# Mutating a minibinder against Campylobacter UDP-4-amino-4,6-dideoxy-beta-L-AltNAc O-acetyltransferase

Target sequence: MCELINFTQLSPDEAEMILAWRNDKRVAKFMKTKFISRESHFKFLQNLKDGGDKRYFLVKDGGYVGVIDFTNITDESCEFGLYANPELKGVGKILMSAVLKYAFEILGVEELRACAYKGNAAALGLYEKFKLLPCGEDEEFLYLKITQNSYNTAKGNS

Starting binder sequence: SDEELEEEFQRVKRELMELFRKMKARSPKGKSGYFSYGSDDEDYERFKELFREYVRLDKEKERRQ

The two are predicted to dock like this:
Amino acid sequence: MCELINFTQLSPDEAEMILAWRNDKRVAKFMKTKFISRESHFKFLQNLKDGGDKRYFLVKDGGYVGVIDFTNITDESCEFGLYANPELKGVGKILMSAVLKYAFEILGVEELRACAYKGNAAALGLYEKFKLLPCGEDEEFLYLKITQNSYNTAKGNS
Amino acid sequence: SDEELEEEFQRVKRELMELFRKMKARSPKGKSGYFSYGSDDEDYERFKELFREYVRLDKEKERRQ
């Protein structure tokens, strides 16, 4: 069972580690903002303590696995993001499982959305594996979603 | 060839998005314009298969870089 460490409760070392992961080229190349300054990072962490429609978690499963996040949270829907510790391989399913469980079982939303650069084959493959389906596109991005019903059906089938 | 792979990818992408549009047009519409991925849609299984193929081809293009 993985542990979710809220970004509002990070140790100083954890906060520095996450910044390094986020700015690692292996992670950043698939992000809209390619570089996050240290000042912006710590301001963002402070702002999360004020509450709102965002929740960010460091995922620990023996070691630090990656980050998951939820944004634009309403009673009905939210968006999510995730990125792995760039030194690890094959941990996407741990992160995706945590996302689905939190969104549908803790937040209780009806719909969960993602977007990914069309060239981010790893993310798109992970999302397809977990039954997200395309629901839109623009020049750079593919937009995907999964519903509570689809999640419940997938859990019920064995 | 890389040219053949790109052509195949673009064909699959067009088919996927065309099928998406058809499924969306058949879906019950709320005021927000959302549609349901219902397993009762006649094209649902094909849509999933096309998306799987899209992903496979996208990975192959990335591998050849």

All structures and binding outcomes here come from computational prediction, not from measurement.

## Mutant 1

Problem: Binder Tyr54, in helix 2, packs against target Leu142. What does Tyr54Thr do?

Solution: Predicted affinity decreases, and the starting sequence remains the working design. The mutant cannot be placed reliably on the target. Threonine is probably too short to cover the leucine as the aromatic ring does.

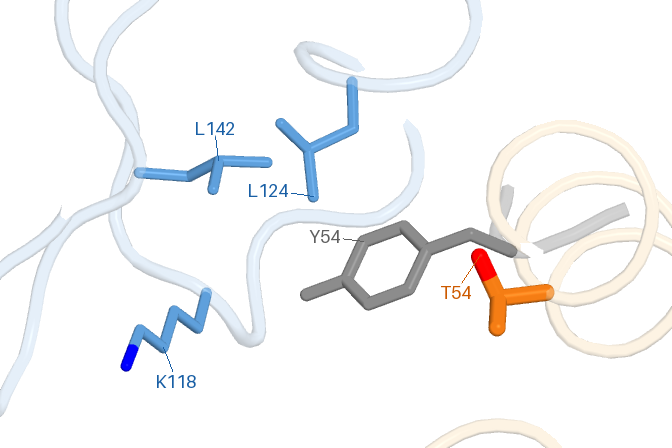
Tyr54Thr, with the old side chain in gray, the new one in orange, and target Lys118, Leu124 and Leu142 in blue. In every panel, a dashed line is a polar contact in that particular model; only those that persist from model to model count as bonds in the text.

## Mutant 2

Problem: In the binder, Phe20 of helix 1 rests on target Pro134 and Cys135, and the backbone of loop residue Phe35 hydrogen-bonds to target Lys145. How does Phe20Ile/Phe35Trp fare?

Solution: The pair lowers predicted affinity and is dropped. No trustworthy pose emerges to explain why. Either the beta-branched isoleucine or the bulky tryptophan could be a poor fit.

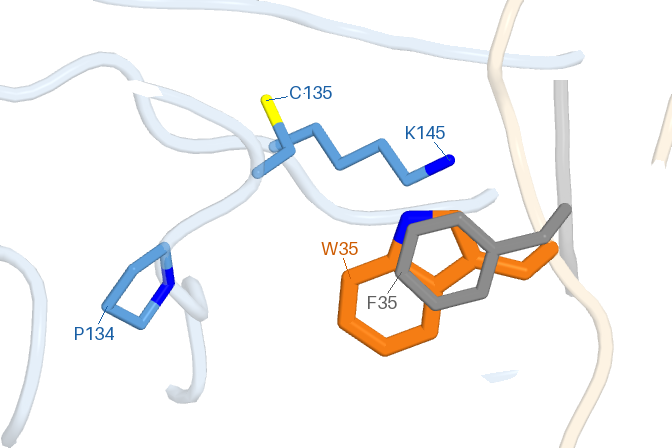
Phe35Trp, with the mutant laid onto the earlier design's pose, beside target Pro134, Cys135 and Lys145.

## Mutant 3

Problem: In binder helix 1, Leu16 grazes target Pro134 and Met17 lies against target Glu137. Asp58, in helix 2, meets target Ala121. What follows from Leu16Tyr/Met17Asn/Asp58Tyr?

Solution: Predicted affinity decreases, so none is kept. The binding geometry is uncertain, and no single mutation can be blamed. The tyrosines may crowd the interface, or asparagine may lack methionine's nonpolar reach.

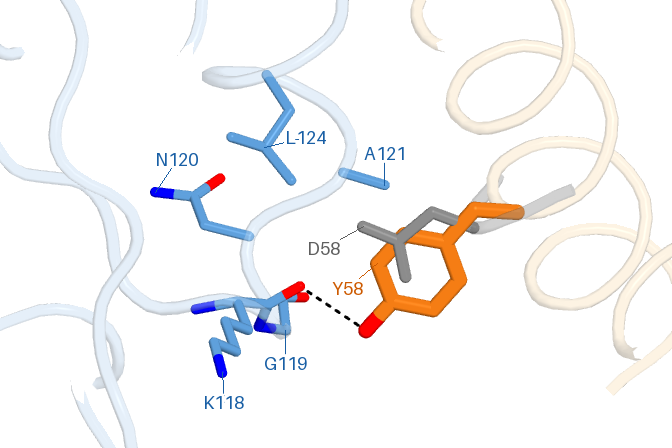
Asp58Tyr beside target Lys118, Gly119, Asn120, Ala121 and Leu124.

## Mutant 4

Problem: Tyr37, in the binder's loop, packs against target Leu133 and Lys145 and hydrogen-bonds to the backbone of target Pro134. What happens when Tyr37Phe removes its hydroxyl?

Solution: Predicted affinity is about the same, and the working design keeps tyrosine. Phe37 only brushes target Pro134, but binder Tyr34 gains contact with target Cys135 and binder Ser36 hydrogen-bonds to target Lys145. These neighbors plausibly make up for the loss.

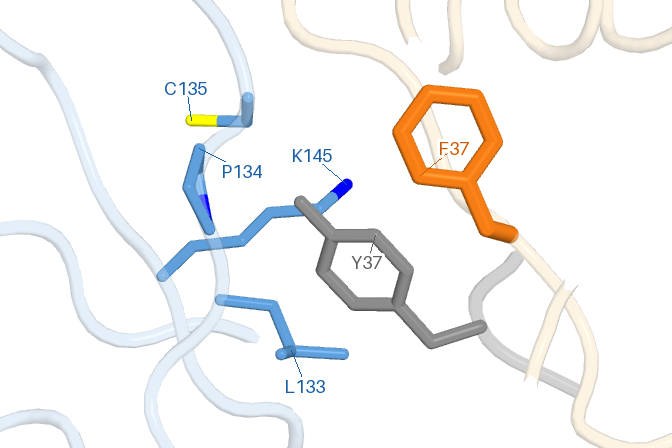
Tyr37Phe with target Leu133, Pro134, Cys135 and Lys145.

## Mutant 5

Problem: Asp58, in binder helix 2, sits against target Ala121. What is the effect of Asp58Leu?

Solution: Predicted affinity increases greatly, and this becomes the working design. Leu58 covers target Gly119 as well as Ala121. Elsewhere, binder Tyr34 adds packing with target Cys135 and Tyr143, and binder Lys13 is no longer near the like charge of target Lys118. Leucine probably suits this spot because glycine and alanine offer no charge to repay a carboxylate for shedding its water.

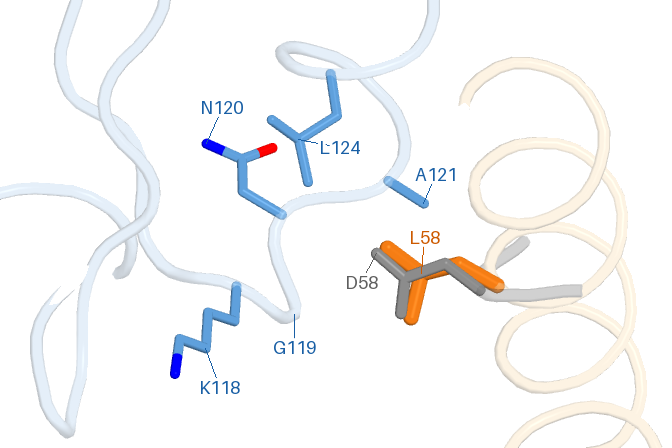
Asp58Leu with target Lys118, Gly119, Asn120, Ala121 and Leu124.

## Mutant 6

Problem: Binder loop residue Ser32 hydrogen-bonds to target Glu111 and contacts target Arg113. In binder helix 2, Lys48 lies on target Leu133, and Lys59 skims target Ala121 and Gly125. How does Ser32Met/Lys48Met/Lys59Arg compare?

Solution: A decrease in predicted affinity leaves the working design unchanged. Met48 retains target Leu133 and Arg59 settles on target Ala121, but Met32 finds no lasting partner, and binder Phe35 loses its backbone bond to target Lys145. The loop's lost hydrogen bonds are a plausible cause.

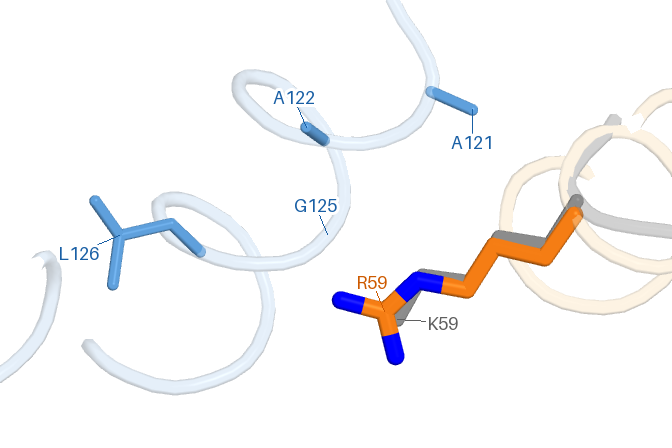
Lys59Arg near target Ala121, Ala122, Gly125 and Leu126.

## Mutant 7

Problem: Binder Met17 touches target Glu137, while Phe51, in binder helix 2, packs among target Glu128, Pro134 and Leu144. What does Met17Asn/Phe51Asn do?

Solution: Predicted affinity decreases sharply, and both mutations are discarded. There is no dependable pose to inspect, but short polar amides probably cannot replace the nonpolar packing supplied by the two helices.

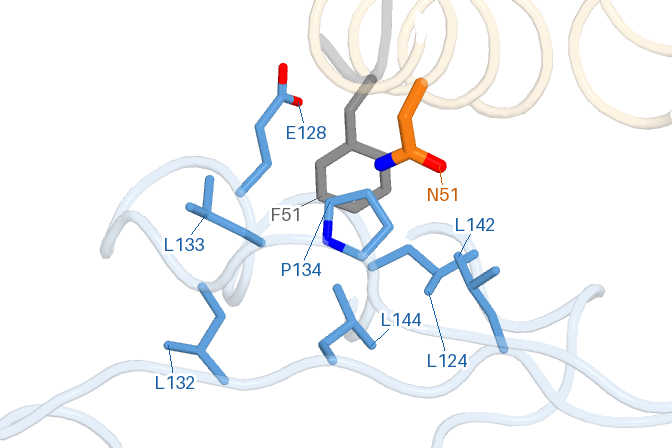
Phe51Asn amid target residues including Glu128, Pro134 and Leu144.

## Mutant 8

Problem: Binder Phe20 lies along target Pro134, Cys135 and Gly136, while Gly33 in the binder's loop has no consistent contact. What comes of Phe20Leu/Gly33Arg?

Solution: A large increase in predicted affinity makes this the working design. Leu20 packs against target Pro134 and Glu137, and Arg33 reaches target Tyr143. Binder Met17 adds target Lys118 and Leu142, and binder Arg21 forms a salt bridge with target Glu137, although some packing on target Leu133 and Glu128 is lost. The smaller leucine may let helix 1 seat better, but the two mutations' contributions cannot be separated.

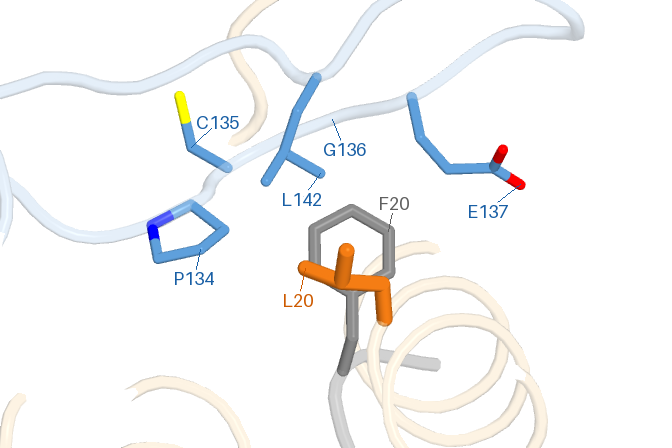
Phe20Leu with target Pro134, Cys135, Gly136, Glu137 and Leu142.

## Mutant 9

Problem: Binder Arg33 leans on target Tyr143. In binder helix 2, Phe47 contacts target Pro134 and Arg52 forms a salt bridge with target Glu128. How does Arg33Pro/Phe47Leu/Arg52Ala fare?

Solution: Predicted affinity increases, and all three enter the working design. Pro33 and Leu47 keep their predecessors' partners, while Ala52 gives up the salt bridge. Binder Tyr34 gains a hydrogen bond to target Glu79 and contact with target Ala114, and the backbone bond to target Lys145 passes from binder Phe35 to Tyr37. Proline may stiffen the loop in a useful shape, though this mutant does not isolate its effect.

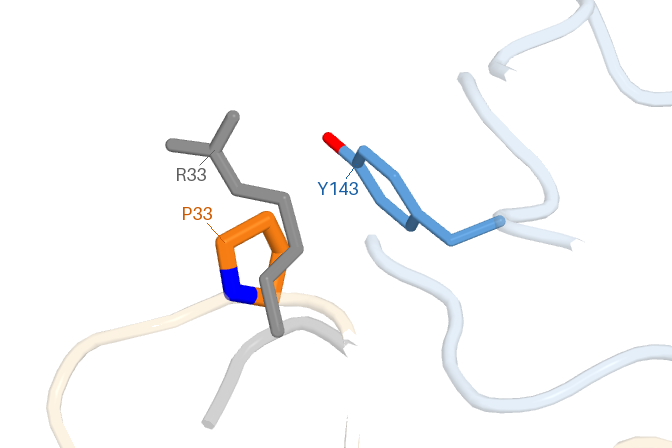
Arg33Pro beside target Tyr143.

## Mutant 10

Problem: Binder Phe35 covers target Cys135 and Gly136 and pairs with the cysteine backbone to backbone. Val55, in binder helix 2, meets target Leu124 and Glu128. What does Phe35Tyr/Val55Tyr do?

Solution: The pair causes a steep decrease in predicted affinity and is set aside. Tyr35 preserves the old contacts, whereas Tyr55 shifts to target Gly125, and binder Tyr54 trades target Leu142 for Leu124. This suggests that a ring at position 55 is too large to nestle against the target's helix.

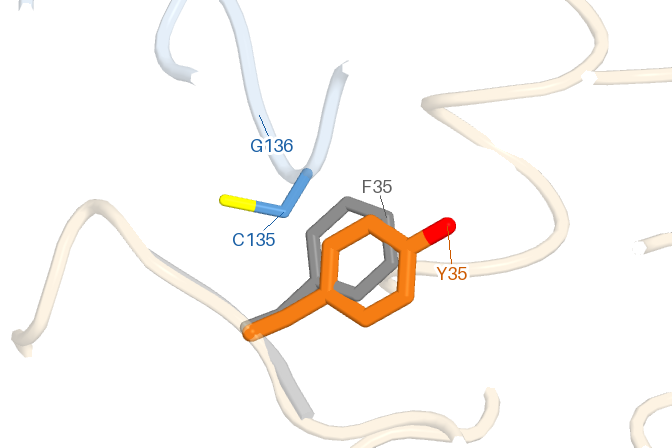
Phe35Tyr beside target Cys135 and Gly136.

## Mutant 11

Problem: Binder Phe51 sits among target Leu124, Glu128, Pro134 and Leu144, and binder Lys59 lightly touches target Ala121 and Gly125. What is the result of Phe51Leu/Lys59Leu?

Solution: Predicted affinity hardly changes, so the working design stands. Leu51 packs against target Glu128, Leu133 and Pro134, while binder Leu59 and Glu62 both meet target Ala121. Leucine may be an adequate hydrophobic substitute at position 51, or the added packing may offset a loss there.

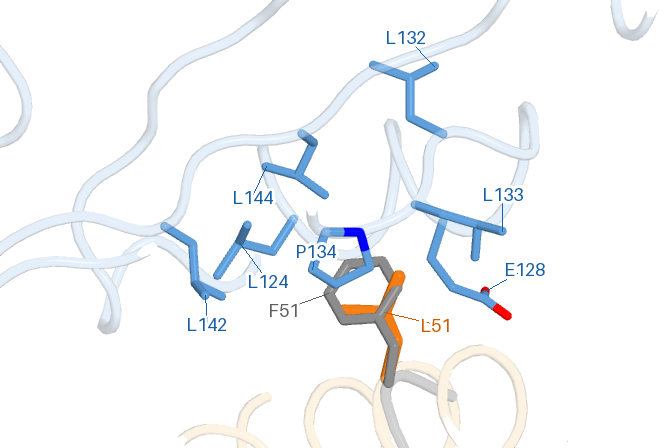
Phe51Leu with target residues including Leu124, Glu128, Leu133, Pro134 and Leu144.

## Mutant 12

Problem: Binder Met17 spans target Lys118, Glu137 and Leu142, binder Ser32 grazes target Arg113, and binder Leu58 covers target Gly119 and Ala121. How does Met17Glu/Ser32Gln/Leu58Thr compare?

Solution: Predicted affinity decreases, and nothing is carried forward. Glu17 forms a salt bridge with target Lys118 but lies near the negative target Glu137, and binder Lys13 again approaches target Lys118. Gln32 has no stable contact, while Thr58 keeps leucine's partners. Charge repulsion and reduced nonpolar surface may together outweigh the new bridge.

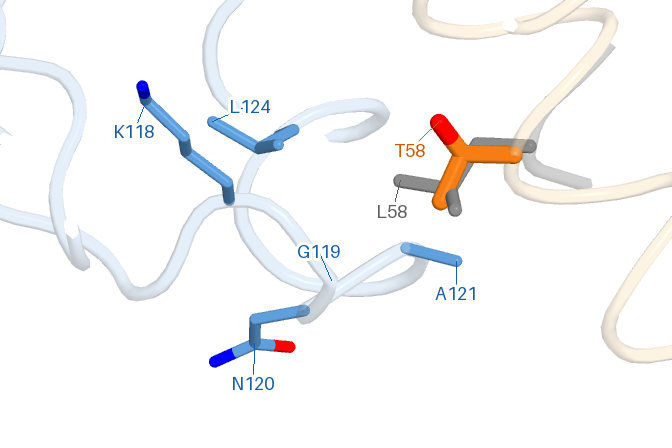
Leu58Thr with target Lys118, Gly119, Asn120, Ala121 and Leu124.

## Mutant 13

Problem: Along binder helix 2, Leu47 touches target Pro134, and Leu58 rests on target Gly119 and Ala121. What follows from Leu47Phe/Leu58Ala?

Solution: Both leucines stay, because predicted affinity decreases. Phe47 adds target Leu133, but Ala58 no longer reaches target Gly119. In the binder's loop, Tyr34 loses its bond to target Glu79 and Tyr37 lets go of target Lys145, which bonds to binder Phe35 instead. Alanine may be too small, the larger ring may disturb the loop, or both.

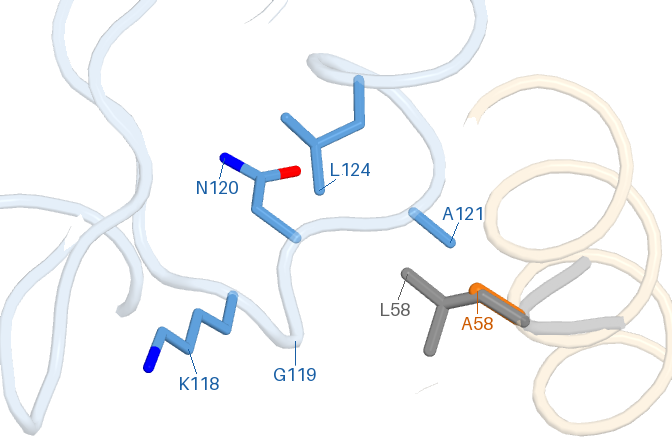
Leu58Ala near target Lys118, Gly119, Asn120, Ala121 and Leu124.

## Mutant 14

Problem: Pro33, in the binder's loop, packs against target Tyr143. What does Pro33Val do on its own?

Solution: It decreases predicted affinity, and proline is retained. Val33 contacts target Cys135 instead. Binder Tyr34 leaves target Glu79 and bonds to the backbone of target Leu133, binder Ser32 bonds to target Lys145, and binder Leu20 exchanges target Glu137 for Cys135. As both residues are small and nonpolar, proline's advantage probably lies in the backbone shape its ring imposes.

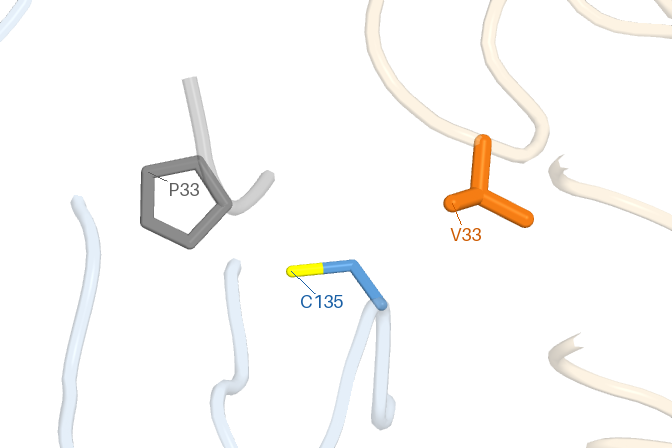
Pro33Val beside target Cys135, with the old binder laid onto the new pose.

## Mutant 15

Problem: Binder Pro33 meets target Tyr143, and Tyr44, in binder helix 2, lies on target Leu133. How does Pro33Arg/Tyr44Pro fare?

Solution: Predicted affinity decreases, and the working design is unaltered. Arg33 packs and hydrogen-bonds with target Tyr143 but comes near the positive target Lys32. Pro44 makes no sustained contact, and binder Tyr37 loses its packing on target Pro134. Proline lacks a backbone NH and may unsettle helix 2, while the loop may miss the proline it had.

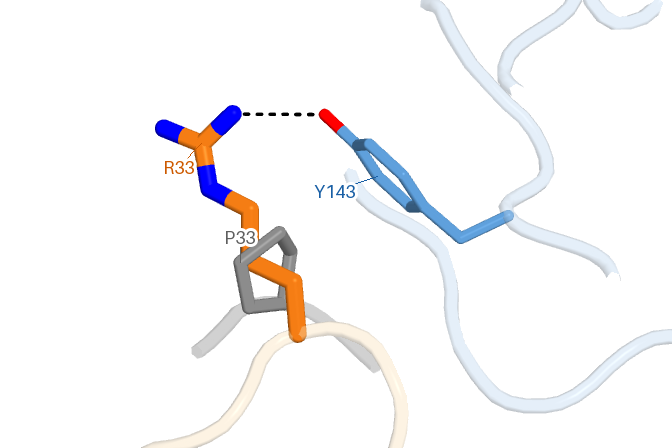
Pro33Arg next to target Tyr143.

## Mutant 16

Problem: Binder Met17 contacts target Lys118, Glu137 and Leu142, binder Phe35 lies over target Cys135 and Gly136, and Glu62, late in binder helix 2, just reaches target Ala121. What comes of Met17Phe/Phe35Leu/Glu62Phe?

Solution: The mutant is passed over, as predicted affinity decreases. Phe17 keeps methionine's partners and Phe62 packs against target Ala121. Leu35 holds the backbone pairing with target Cys135 but loses target Gly136. Binder Tyr34 also loses its bond to target Glu79, and binder Leu20 leaves target Glu137. A poorer fit along the target's strands may outweigh the added contacts.

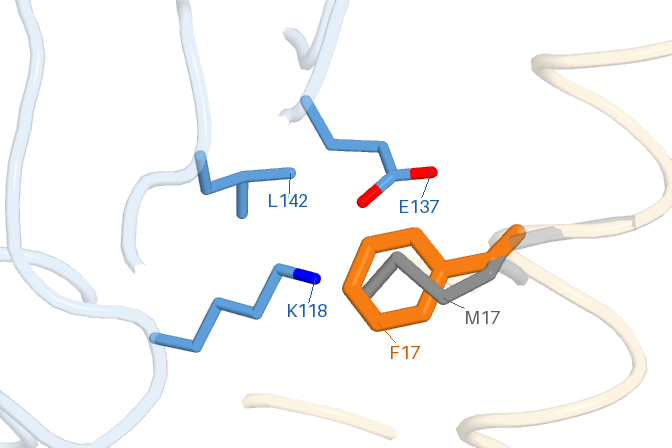
Met17Phe with target Lys118, Glu137 and Leu142.

## Mutant 17

Problem: Binder Phe35 pairs with target Cys135. Binder Tyr37 hydrogen-bonds to target Pro134 and Lys145, and binder Phe51 packs among target Leu124, Glu128, Pro134 and Leu144. What does Phe35Val/Tyr37Val/Phe51Asn do?

Solution: Predicted affinity decreases greatly, and none is adopted. Neither valine stays in touch with the target, and Asn51 retains only target Pro134. Binder Pro33 and Tyr34 lose target Tyr143 and Glu79, respectively. Removing these rings together probably loosens both the loop and helix 2.

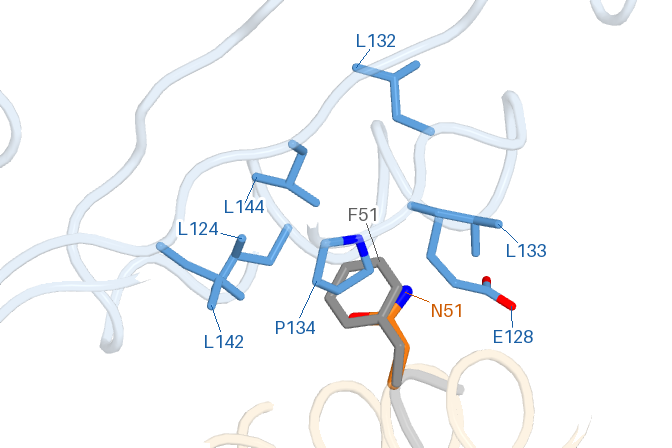
Phe51Asn with target residues including Leu124, Glu128, Pro134 and Leu144.

## Mutant 18

Problem: Binder Tyr37 lies against target Pro134, Cys135 and Lys145, and binder Phe51 against target Leu124, Glu128, Pro134 and Leu144. What is the effect of Tyr37Ser/Phe51His?

Solution: The decrease in predicted affinity is large, and the working design stays. Ser37 has no steady partner, and His51 keeps target Glu128 and Pro134 but loses both leucines. The binder's loop again releases target Tyr143 and Glu79. Serine is probably too short and histidine too polar, though their shares of the loss are unknown.

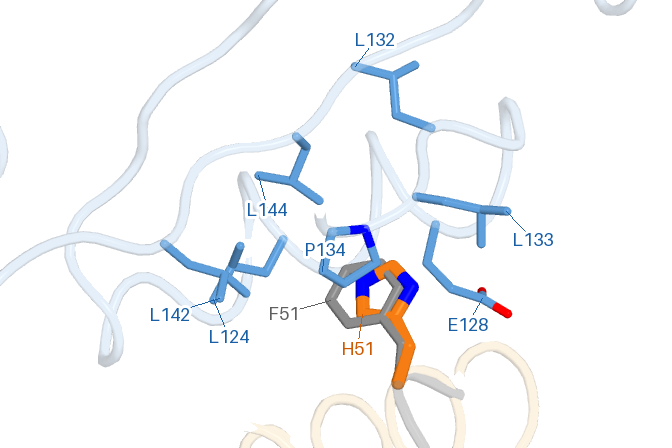
Phe51His among target residues including Leu124, Glu128, Pro134 and Leu144.

## What the predictions favor

The best design is mutant 9, whose predicted affinity is far above that of the start. It carries Phe20Leu/Gly33Pro/Phe47Leu/Arg52Ala/Asp58Leu, and its interface is modelled with confidence.

Final binder sequence: SDEELEEEFQRVKRELMELLRKMKARSPKGKSPYFSYGSDDEDYERLKELFAEYVRLLKEKERRQ

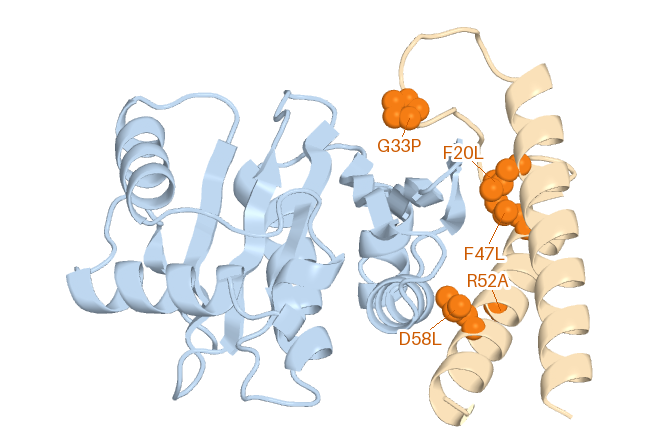
The final complex, with the target in pale blue, the binder in pale orange, and side chains that differ from the start as orange spheres.

The predictions favor a binder that surrounds the target strand from Leu133 to Glu137 with mostly nonpolar side chains. On binder helix 1, that means flexible Met17 and medium-sized Leu20, with positive Arg21 facing target Glu137. In the binder's loop, rigid Pro33 meets target Tyr143, while aromatic Tyr34, Phe35 and Tyr37 combine packing with hydrogen bonds to target Glu79, Cys135, Pro134 and Lys145. The hydroxyl of Tyr37 appears dispensable, at least in the starting design.

On binder helix 2, Tyr44, Leu47 and Lys48 cover target Leu133 and Pro134. The predictions favor a sizeable hydrophobic residue at 51, tyrosine over threonine at 54, compact valine at 55, and leucine at 58 against target Gly119 and Ala121. The salt bridge from binder position 52 can be spared.

The clearest choices to avoid in the binder, each compared singly, are Asp58, Thr54 and Val33. Combined mutations also argue against polar residues at 17 and 51, small ones at 37, a bulky ring at 55 and proline at 44.